The target was a DUF5655 domain-containing protein from Desulfovibrio.

Target sequence: MNNSQQEFEAFLQAWEEDQLKLKPYCLKLYETLKQNQQIIFDYKARPNVSYSLRASFTQAKGKFSSRPLFVLLDIIDDEPESRWLSVCFYADMINDQDELGDFVPKGLLGEDALCFNLDEENANLLEYVVKRLNEAINNAK

Starting antibody Fv, with heavy (HC) and light (LC) chains each numbered sequentially: VH: QVQLQESGPGLVAPSQSLSITCTVSGFSLTKYIMNWVRQPPGKGLEWLGMISYDGSTYYNSALKSRLSISKDNSKSQVFLKMNSLHTDDTARYYCARTRRTALAYWGQGTTVTVSS VL: DIVLTQSPASLSASVGETVTITCRASGNDILRVAWYQQKQGKSPQLLVYYLGRLADGVPSRFSGSGSGTQYSLKINSLQPDDFGSYYCQHQDTGITFGGGTKLEIK

Predicted structure:
């Protein structure tokens, strides 16, 4: 576990449950990523503003192996009672068949992105985003 | 019905201090980040600093030694103080509230002229 | 400290045209660029935030794009009300604004 991953886990441990109850969503996304030991993390904290976690593979070999990440997870902390999440994928790494993502042209390191806001309790949307996360993991290998 | 209103002195002499008040309504200062931004005549926007919902402050590094931001949550007021004024500090001063990492709400601004 | 360099400094265009304003960051990996419109004598208004998302009530003819070191605001089918100044902004711990772009009627 590298220094970035240790710092992110310390942030998670310090995150007190808030009224929006999105910490479990963040944990679900993070635990999904941790199941693959070849995934590495780059974490940046901006206290009281936002916290960013980028995931990549140590030895990516596929079509997209030149990309420095395959998913960006942001925790937005500019309201103390309602931290919320933004999950961004490259648009061509996932199949957003239900069109629940926001398309952001060139929004991820110069390439088109699909980004999902988890800003309210919505278990169905979380499940949908976890499925997209698994697609991205499979494509980034 | 988020509203922000700046109130300042209008004219201030060089070397003196500037104090500006931002009075807010429609939200609680304990739940949002407030920012100060200025705009000299005919020029662009310059961020001065912010005060977070918990009272922590962060400042523009170039101006940090002269700035102080504080607030009174019970009066719904945010304060900007700037010391050792120069004529270059002549500007319109805005308060603004953060939402989703951007400045979504702005006051009308108040003009401060620094002149002898 | 991150520096934002906007280009062009001024731009002339006709109603109905499409324009693009560019903001270059001195650092890499910036994904939090926002765009503001400021009409003459008015306060700035948020147009685009966080990865190119539109602020409430902003028409879809505005779009933000880019990441890393280069970001753009595109305005399709210019309307008379679109003329004014535009600023990019990024937030790390603090906030930095670009120098601005004045969009004028041709």
């Amino acid at each position: 576990m590298n220094n970035s991953q240790q710092e992110f886990e310390a942030f998670l441990q310090a995150w007190e449950e808030d009224q929006l109850k999105l910490k479990p969503y963040c944990l679900k996304l993070y635990e999904t990523l941790k199941q693959n030991q070849q995934i590495i993390f780059d974490y940046k904290a901006r206290p009281n503003v936002s916290y960013s976690l980028r995931a990549s593979f140590t030895q990516a070999k596929g079509k997209f192996s030149s990309r420095p990440l395959f998913v960006l997870l942001d925790i937005i902390d500019d309201e103390p009672e309602s931290r919320w999440l933004s999950v961004c994928f490259y648009a061509d790494m996932i199949n957003d068949q239900d069109e629940l993502g926001d398309f952001v042209p060139k929004g991820l390191l110069g390439e088109d992105a699909l980004c999902f806001n988890l800003d309210e309790e919505n278990a169905n949307l979380l499940e949908y985003v976890v499925k997209r996360l698994n697609e991205a993991i499979n494509n980034a290998k | 019905q988020v509203q922000l209103q700046e109130s300042g002195p209008g004219l201030v002499a060089p070397s003196q201090s500037l104090s500006i008040t931002c009075t807010v309504s429609g939200f609680s200062l304990t739940k949002y980040i407030m920012n100060w931004v200025r705009q000299p005549p005919g020029k662009g926007l310059e961020w001065l600093g912010m005060i977070s919902y918990d009272g922590s402050t962060y400042y523009n590094s170039a101006l940090k030694s002269r700035l102080s931001i504080s607030k009174d949550n019970s009066k719904s007021q945010v304060f900007l103080k700037m010391n050792s004024l120069h004529t270059d500090d002549t500007a319109r001063y805005y308060c603004a509230r953060t939402r989703r990492t951007a400045l979504a709400y702005w006051g009308q601004g108040t003009t401060v002229t620094v002149s002898s | 400290d991150i520096v934002l360099t906007q280009s062009p400094a001024s731009l002339s265009a006709s109603v109905g045209e499409t324009v693009t304003i560019t903001c270059r960051a001195s650092g890499n990996d910036i994904l939090r660029v926002a765009w503001y419109q400021q009409k003459q004598g008015k306060s700035p208004q948020l147009l685009v935030y966080y990865l190119g998302r539109l602020a409430d009530g902003v028409p879809s003819r505005f779009s933000g794009s880019g990441s890393g070191t280069q970001y753009s605001l595109k305005i399709n089918s210019l309307q008379p009300d679109d003329f004014g100044s535009y600023y990019c902004q990024h937030q790390d711990t603090g906030i930095t604004f670009g120098g601005g772009t004045k969009l004028e009627i041709k």

Nothing was measured: all structures and binding effects were model predictions.

The first step was HC p.Arg99His, in CDR-H3, where arginine had formed a salt bridge with target Glu79. Predicted binding improved, and the variant became the baseline. Histidine hydrogen-bonded to Glu79, and HC Ser56 gained a bond to target Asn48. A compact polar partner apparently suited this acidic loop residue.

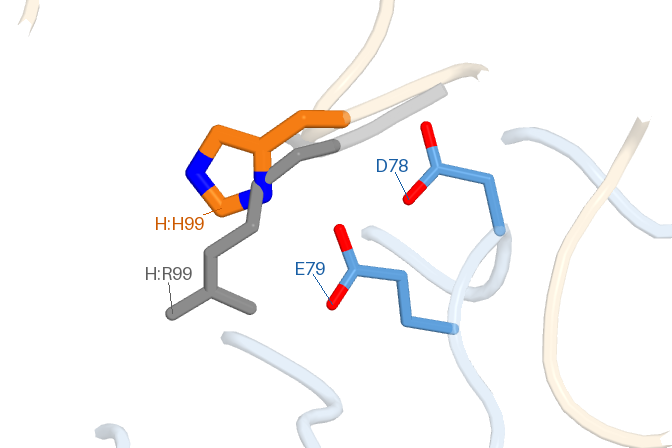
HC p.Arg99His by target Asp78 and Glu79, with the old side chain gray, the new orange and the target blue. In every panel, a dashed line is a polar contact in that particular model; some don't hold up in repeat predictions, and the text doesn't count them.

HC p.Lys31His+p.Ile33Tyr changed CDR-H1, where lysine had paired with target Glu81 and isoleucine had rested against target Asp78. By the model's reckoning, this was a far weaker binder than the baseline. It could not be placed reliably, leaving lost charge and added bulk as possible causes.

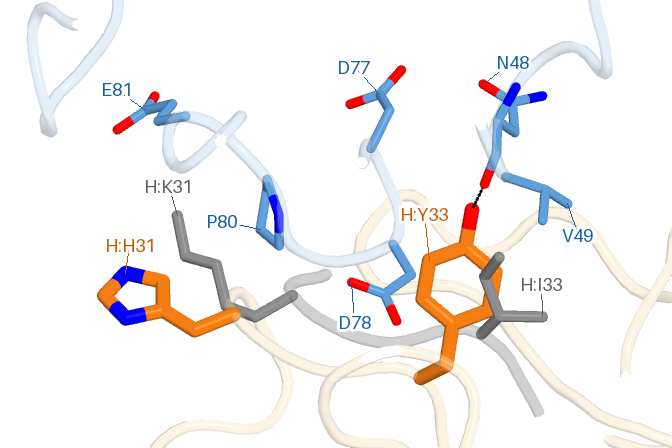
HC p.Lys31His+p.Ile33Tyr near target Asn48, Asp78 and Glu81.

HC p.Ser52Asp came with LC p.Asn28Tyr+p.Tyr50Phe. On the target, the serine had touched Asn48, the asparagine had grazed Leu109, and the tyrosine had hydrogen-bonded to Asp74 while lying against Ile76, Trp84 and Ser86. With these in place, predicted binding fell sharply, and no dependable structure emerged. Phenylalanine lacks the hydroxyl for that bond, although any of the mutations could have been responsible.

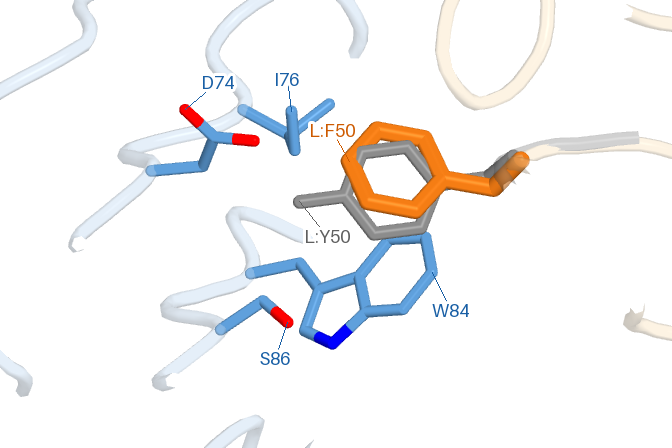
LC p.Tyr50Phe, overlaid on the earlier design's pose, by target Asp74, Ile76, Trp84 and Ser86.

HC p.Thr101Leu replaced a CDR-H3 threonine that had touched target Ile76 and bonded through its backbone to target Asp78. The variant was a much weaker computed hit. Leucine kept those contacts and also leaned on Asp78, but HC Lys31, HC Ser56 and LC Arg32 lost interactions. The larger side chain may have shifted the fit.

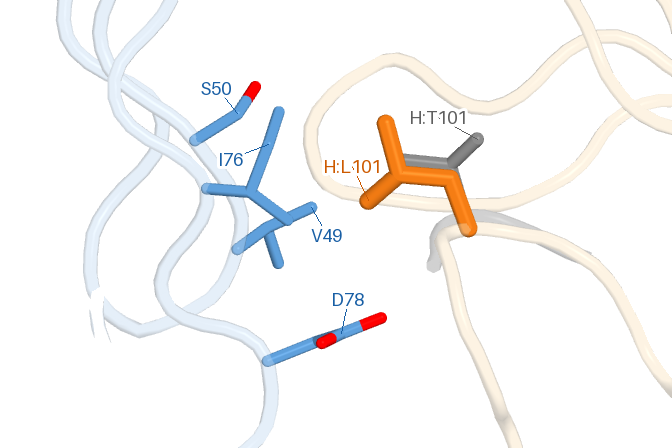
HC p.Thr101Leu among target Val49, Ser50, Ile76 and Asp78.

In HC p.Ser52Ala+p.Thr98Asn+p.Ala102Gly, the serine had touched target Asn48, the threonine had touched target Asp78, and the alanine had made no lasting contact. These mutations rendered the binder more potent in the model and were carried forward. Alanine stayed against Asn48, to which HC Asp54 and HC Tyr58 now hydrogen-bonded in place of HC Ser56. Glycine stayed clear of the target. HC Asn98 added a hydrogen bond to Asp78, a plausible but unisolated source of the gain.

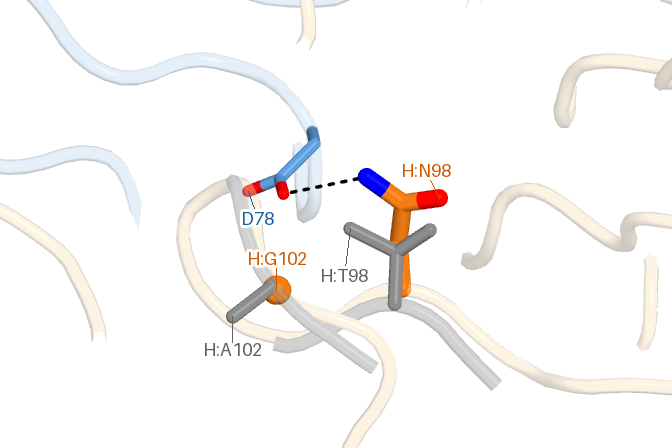
HC p.Thr98Asn+p.Ala102Gly near target Asp78.

HC p.Tyr58Asn accompanied LC p.Asp29Trp+p.Asp92Tyr. The tyrosine had bonded to target Asn48, LC Asp29 had paired with target Arg54, and LC Asp92 with target Lys44 and Arg46. The predicted result was a major setback, without a trustworthy bound structure. Putting bulky aromatics in place of acids facing a basic patch probably contributed.

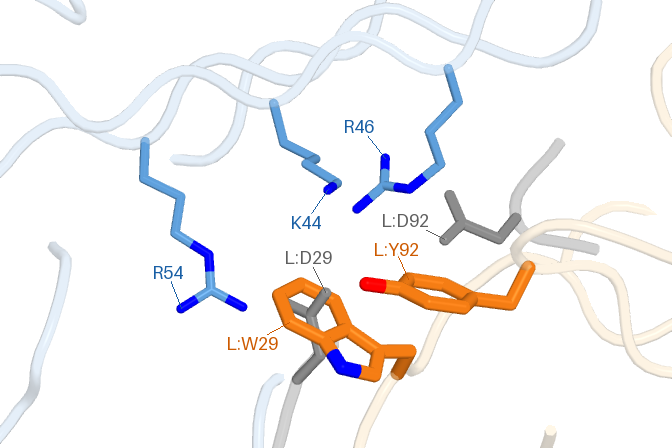
LC p.Asp29Trp+p.Asp92Tyr by target Lys44, Arg46 and Arg54.

The next step was HC p.Thr57Ile+p.Thr101Leu. HC Thr57 had no stable contact, and HC Thr101 by now held only its backbone bond to target Asp78. Modelled binding improved, giving a new baseline. Isoleucine remained off the target, while leucine kept the bond and settled against target Val49, Ser50 and Ile76, a largely nonpolar patch. Since leucine alone had fared badly earlier, its value seemed to depend on HC Ile57 or the intervening mutations.

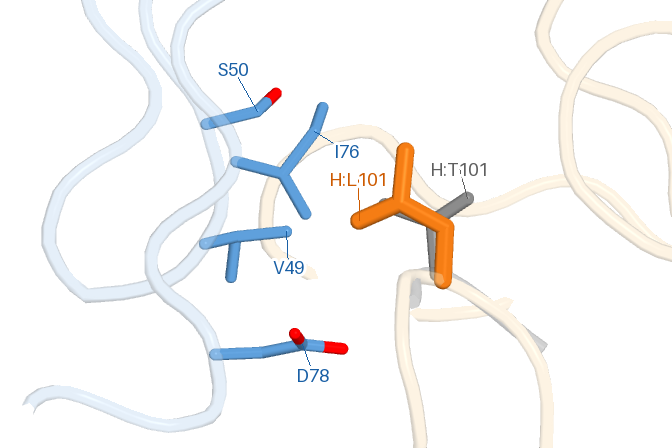
HC p.Thr101Leu beside target Val49, Ser50, Ile76 and Asp78.

HC p.Lys31Pro+p.Arg100Leu was combined with LC p.Tyr50Met. On the target, the lysine had paired with Glu81, the arginine had bonded to Asp119 and Ser82, and the tyrosine to Asp74 and Ser86. The model judged this a far weaker binder. Proline touched target Pro80, and leucine and methionine lay against target Trp84, but those polar bonds were gone. Nonpolar contact apparently could not replace them.

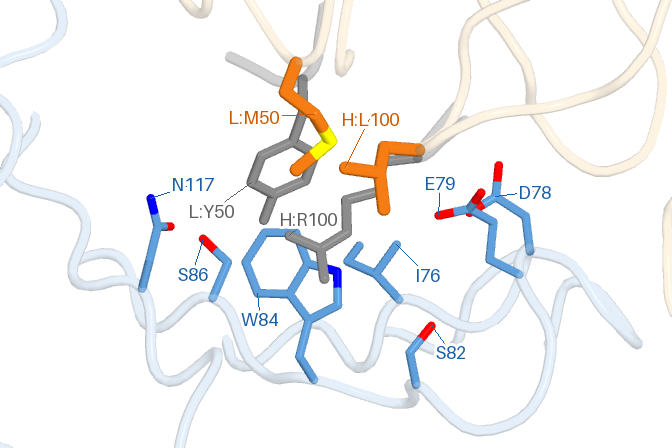
HC p.Arg100Leu and LC p.Tyr50Met near target Ile76, Ser82, Trp84 and Ser86.

In LC p.Arg32Tyr+p.Gly52Ser, the arginine had paired with target Asp74 and bonded to target Ser52, despite the nearby positive charges of target Arg46 and Arg54. The glycine had no persistent contact. With these mutations, expected binding fell. Tyrosine hydrogen-bonded to target Arg46, Ser50, Ser52 and Asp74, and the new serine touched target Val104. Losing the salt bridge may have mattered, but the contacts gave no clear explanation.

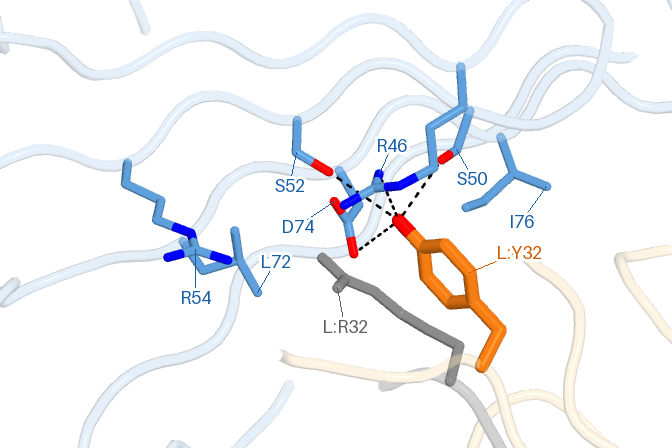
LC p.Arg32Tyr among target Arg46, Ser50, Ser52 and Asp74.

HC p.Lys31Met+p.Tyr53Thr+p.His99Arg altered the partners of target Glu81 and Glu79, along with a CDR-H2 tyrosine that had bonded to target Asn48 and Asp77 and covered Asp78 and Pro80. The variant was a weaker predicted hit. Arginine regained its salt bridge to Glu79, but methionine touched Glu81 without pairing charges, and threonine reached only Pro80. It was probably too short to stand in for tyrosine.

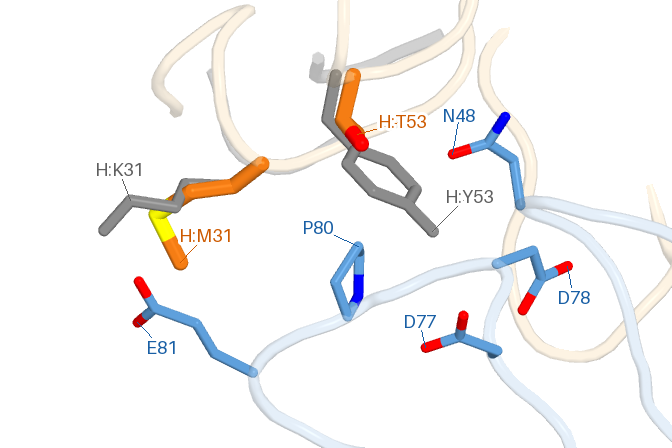
HC p.Lys31Met+p.Tyr53Thr near target Asn48, Asp77, Pro80 and Glu81.

HC p.Asp54Asn+p.Tyr58Met and LC p.Asp92Leu replaced hydrogen-bond partners of target Asn48 and the acid facing target Lys44 and Arg46. They rendered the binder far less potent in the model. Asparagine only brushed Asn48, methionine made no lasting contact, and leucine lay against Arg46 without salt bridges. Polar losses at both sites likely added up.

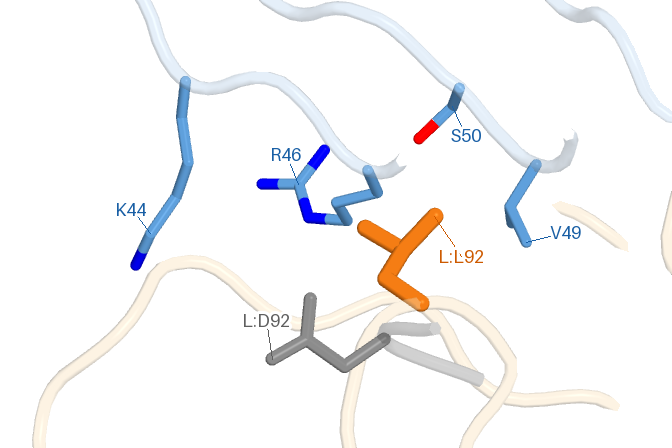
LC p.Asp92Leu by target Lys44 and Arg46.

In LC p.Ile30Asp+p.Arg32Tyr, the isoleucine had rested on target Leu72 and Leu109, and the arginine had paired with target Asp74. The predicted change was neutral, and the baseline stayed. Aspartate traded nonpolar contact for a salt bridge to target Arg46, while tyrosine bonded to Arg46, Ser50 and Asp74 of the target. The new charge pair may have offset what was lost.

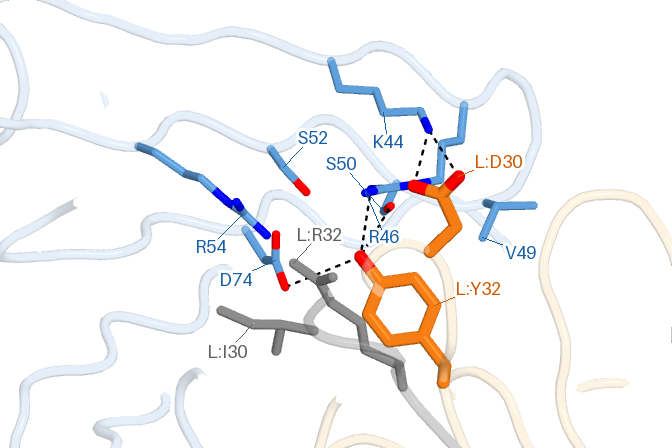
LC p.Ile30Asp+p.Arg32Tyr near target Arg46, Ser50 and Asp74.

HC p.Asn98Tyr+p.Leu101Thr changed the asparagine bonded to target Asp78 and the leucine against target Val49, Ser50 and Ile76. Computed binding deteriorated markedly. Tyrosine touched Asp78 without a hydrogen bond, threonine no longer reached Val49 or Ser50, and HC Lys31 lost target Glu81. The bulky ring may have displaced neighboring contacts, though neither mutation was isolated.

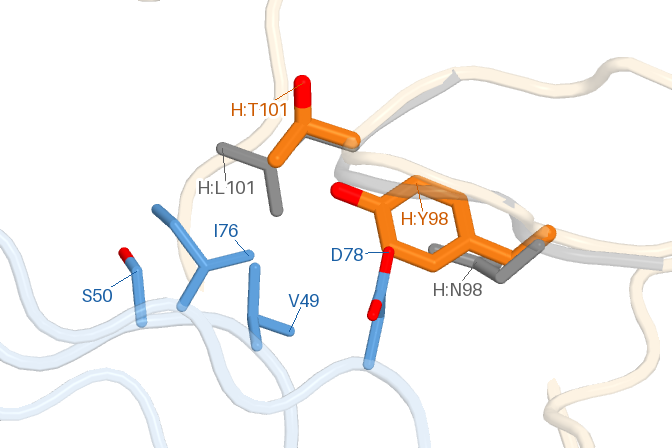
HC p.Asn98Tyr+p.Leu101Thr by target Val49, Ser50, Ile76 and Asp78.

HC p.Ile33Phe came with LC p.Asp29Asn+p.Asp92Glu. On the target, the isoleucine had touched Asn48 and Asp78, while the aspartates had paired with Arg54 and with Lys44 and Arg46, respectively. By the model's reckoning, the variant bound far more weakly. Glutamate preserved its salt bridges, so suspicion fell on asparagine, which exchanged Arg54 for contact with target Leu109, and phenylalanine, which left Asp78 for target Val49.

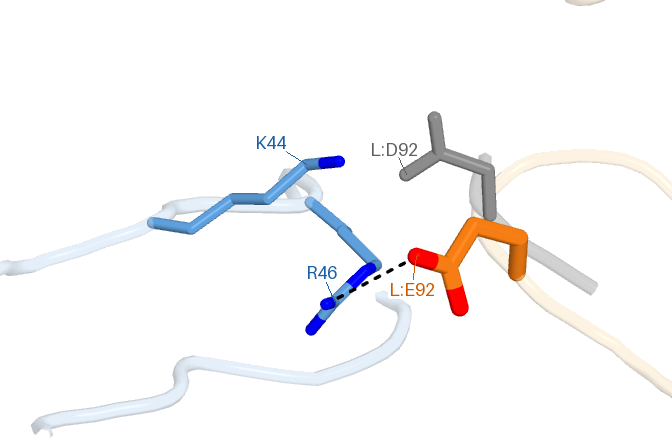
LC p.Asp92Glu facing target Lys44 and Arg46.

HC p.Tyr32Asn and LC p.Arg53His replaced a tyrosine lying against target Glu79 and an arginine that had only skimmed target Trp84, Asn117 and Asp119. With these in place, predicted binding fell. Histidine bonded to target Asp102 and Asn117, but asparagine scarcely reached Glu79. Losing the ring's packing may have outweighed the new bonds.

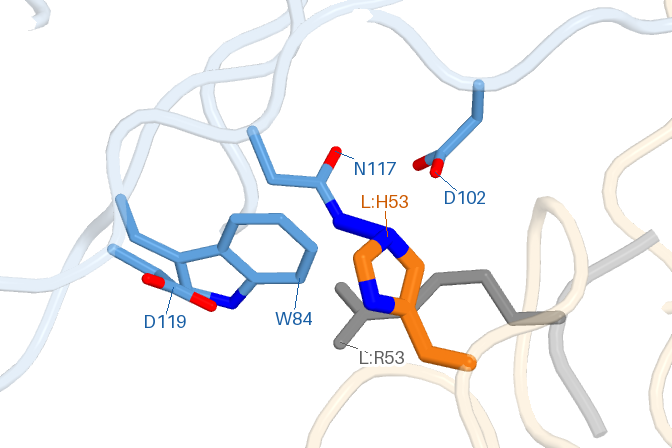
LC p.Arg53His among target Trp84, Asp102, Asn117 and Asp119.

The best design, predicted to bind far better than the start, carried HC p.Ser52Ala+p.Thr57Ile+p.Thr98Asn+p.Arg99His+p.Thr101Leu+p.Ala102Gly and an unchanged LC: VH: QVQLQESGPGLVAPSQSLSITCTVSGFSLTKYIMNWVRQPPGKGLEWLGMIAYDGSIYYNSALKSRLSISKDNSKSQVFLKMNSLHTDDTARYYCARNHRLGLAYWGQGTTVTVSS VL: DIVLTQSPASLSASVGETVTITCRASGNDILRVAWYQQKQGKSPQLLVYYLGRLADGVPSRFSGSGSGTQYSLKINSLQPDDFGSYYCQHQDTGITFGGGTKLEIK

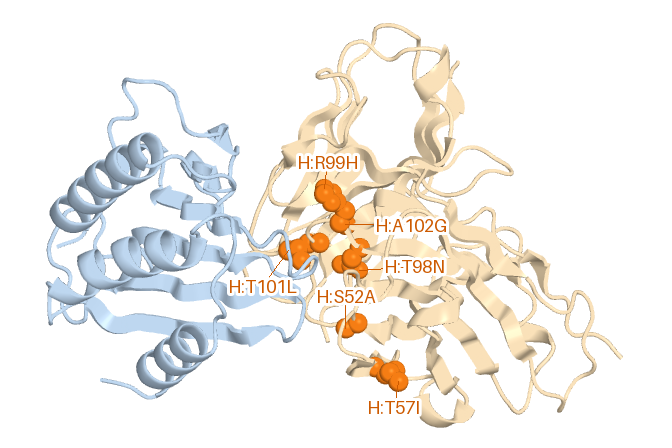
The final complex, with the target pale blue, the binder pale orange and mutated side chains as orange spheres.

At the target's acidic loop and adjoining Asp119, the predictions favored hydrogen-bond donors and positive charges: HC Asn98 for Asp78, HC His99 for Glu79, HC Lys31 for Glu81 and HC Arg100 for Asp119. Target Asn48 was best served by polar HC Tyr53, Asp54 and Tyr58 around a small HC Ala52. Aromatic packing came from HC Tyr32 on target Glu79 and LC Tyr50 on target Ile76 and Trp84, with the latter's hydroxyl bonding to target Asp74. Acids at LC 29 and 92 suited the target's Arg54, Lys44 and Arg46, while HC Leu101 suited target Val49 and Ile76 only alongside the other retained mutations.

The predictions disfavored variants with aromatics at HC 33 or 98, or with nonpolar replacements for salt-bridging residues. Most mutations came in groups, so these preferences were inferences from combinations.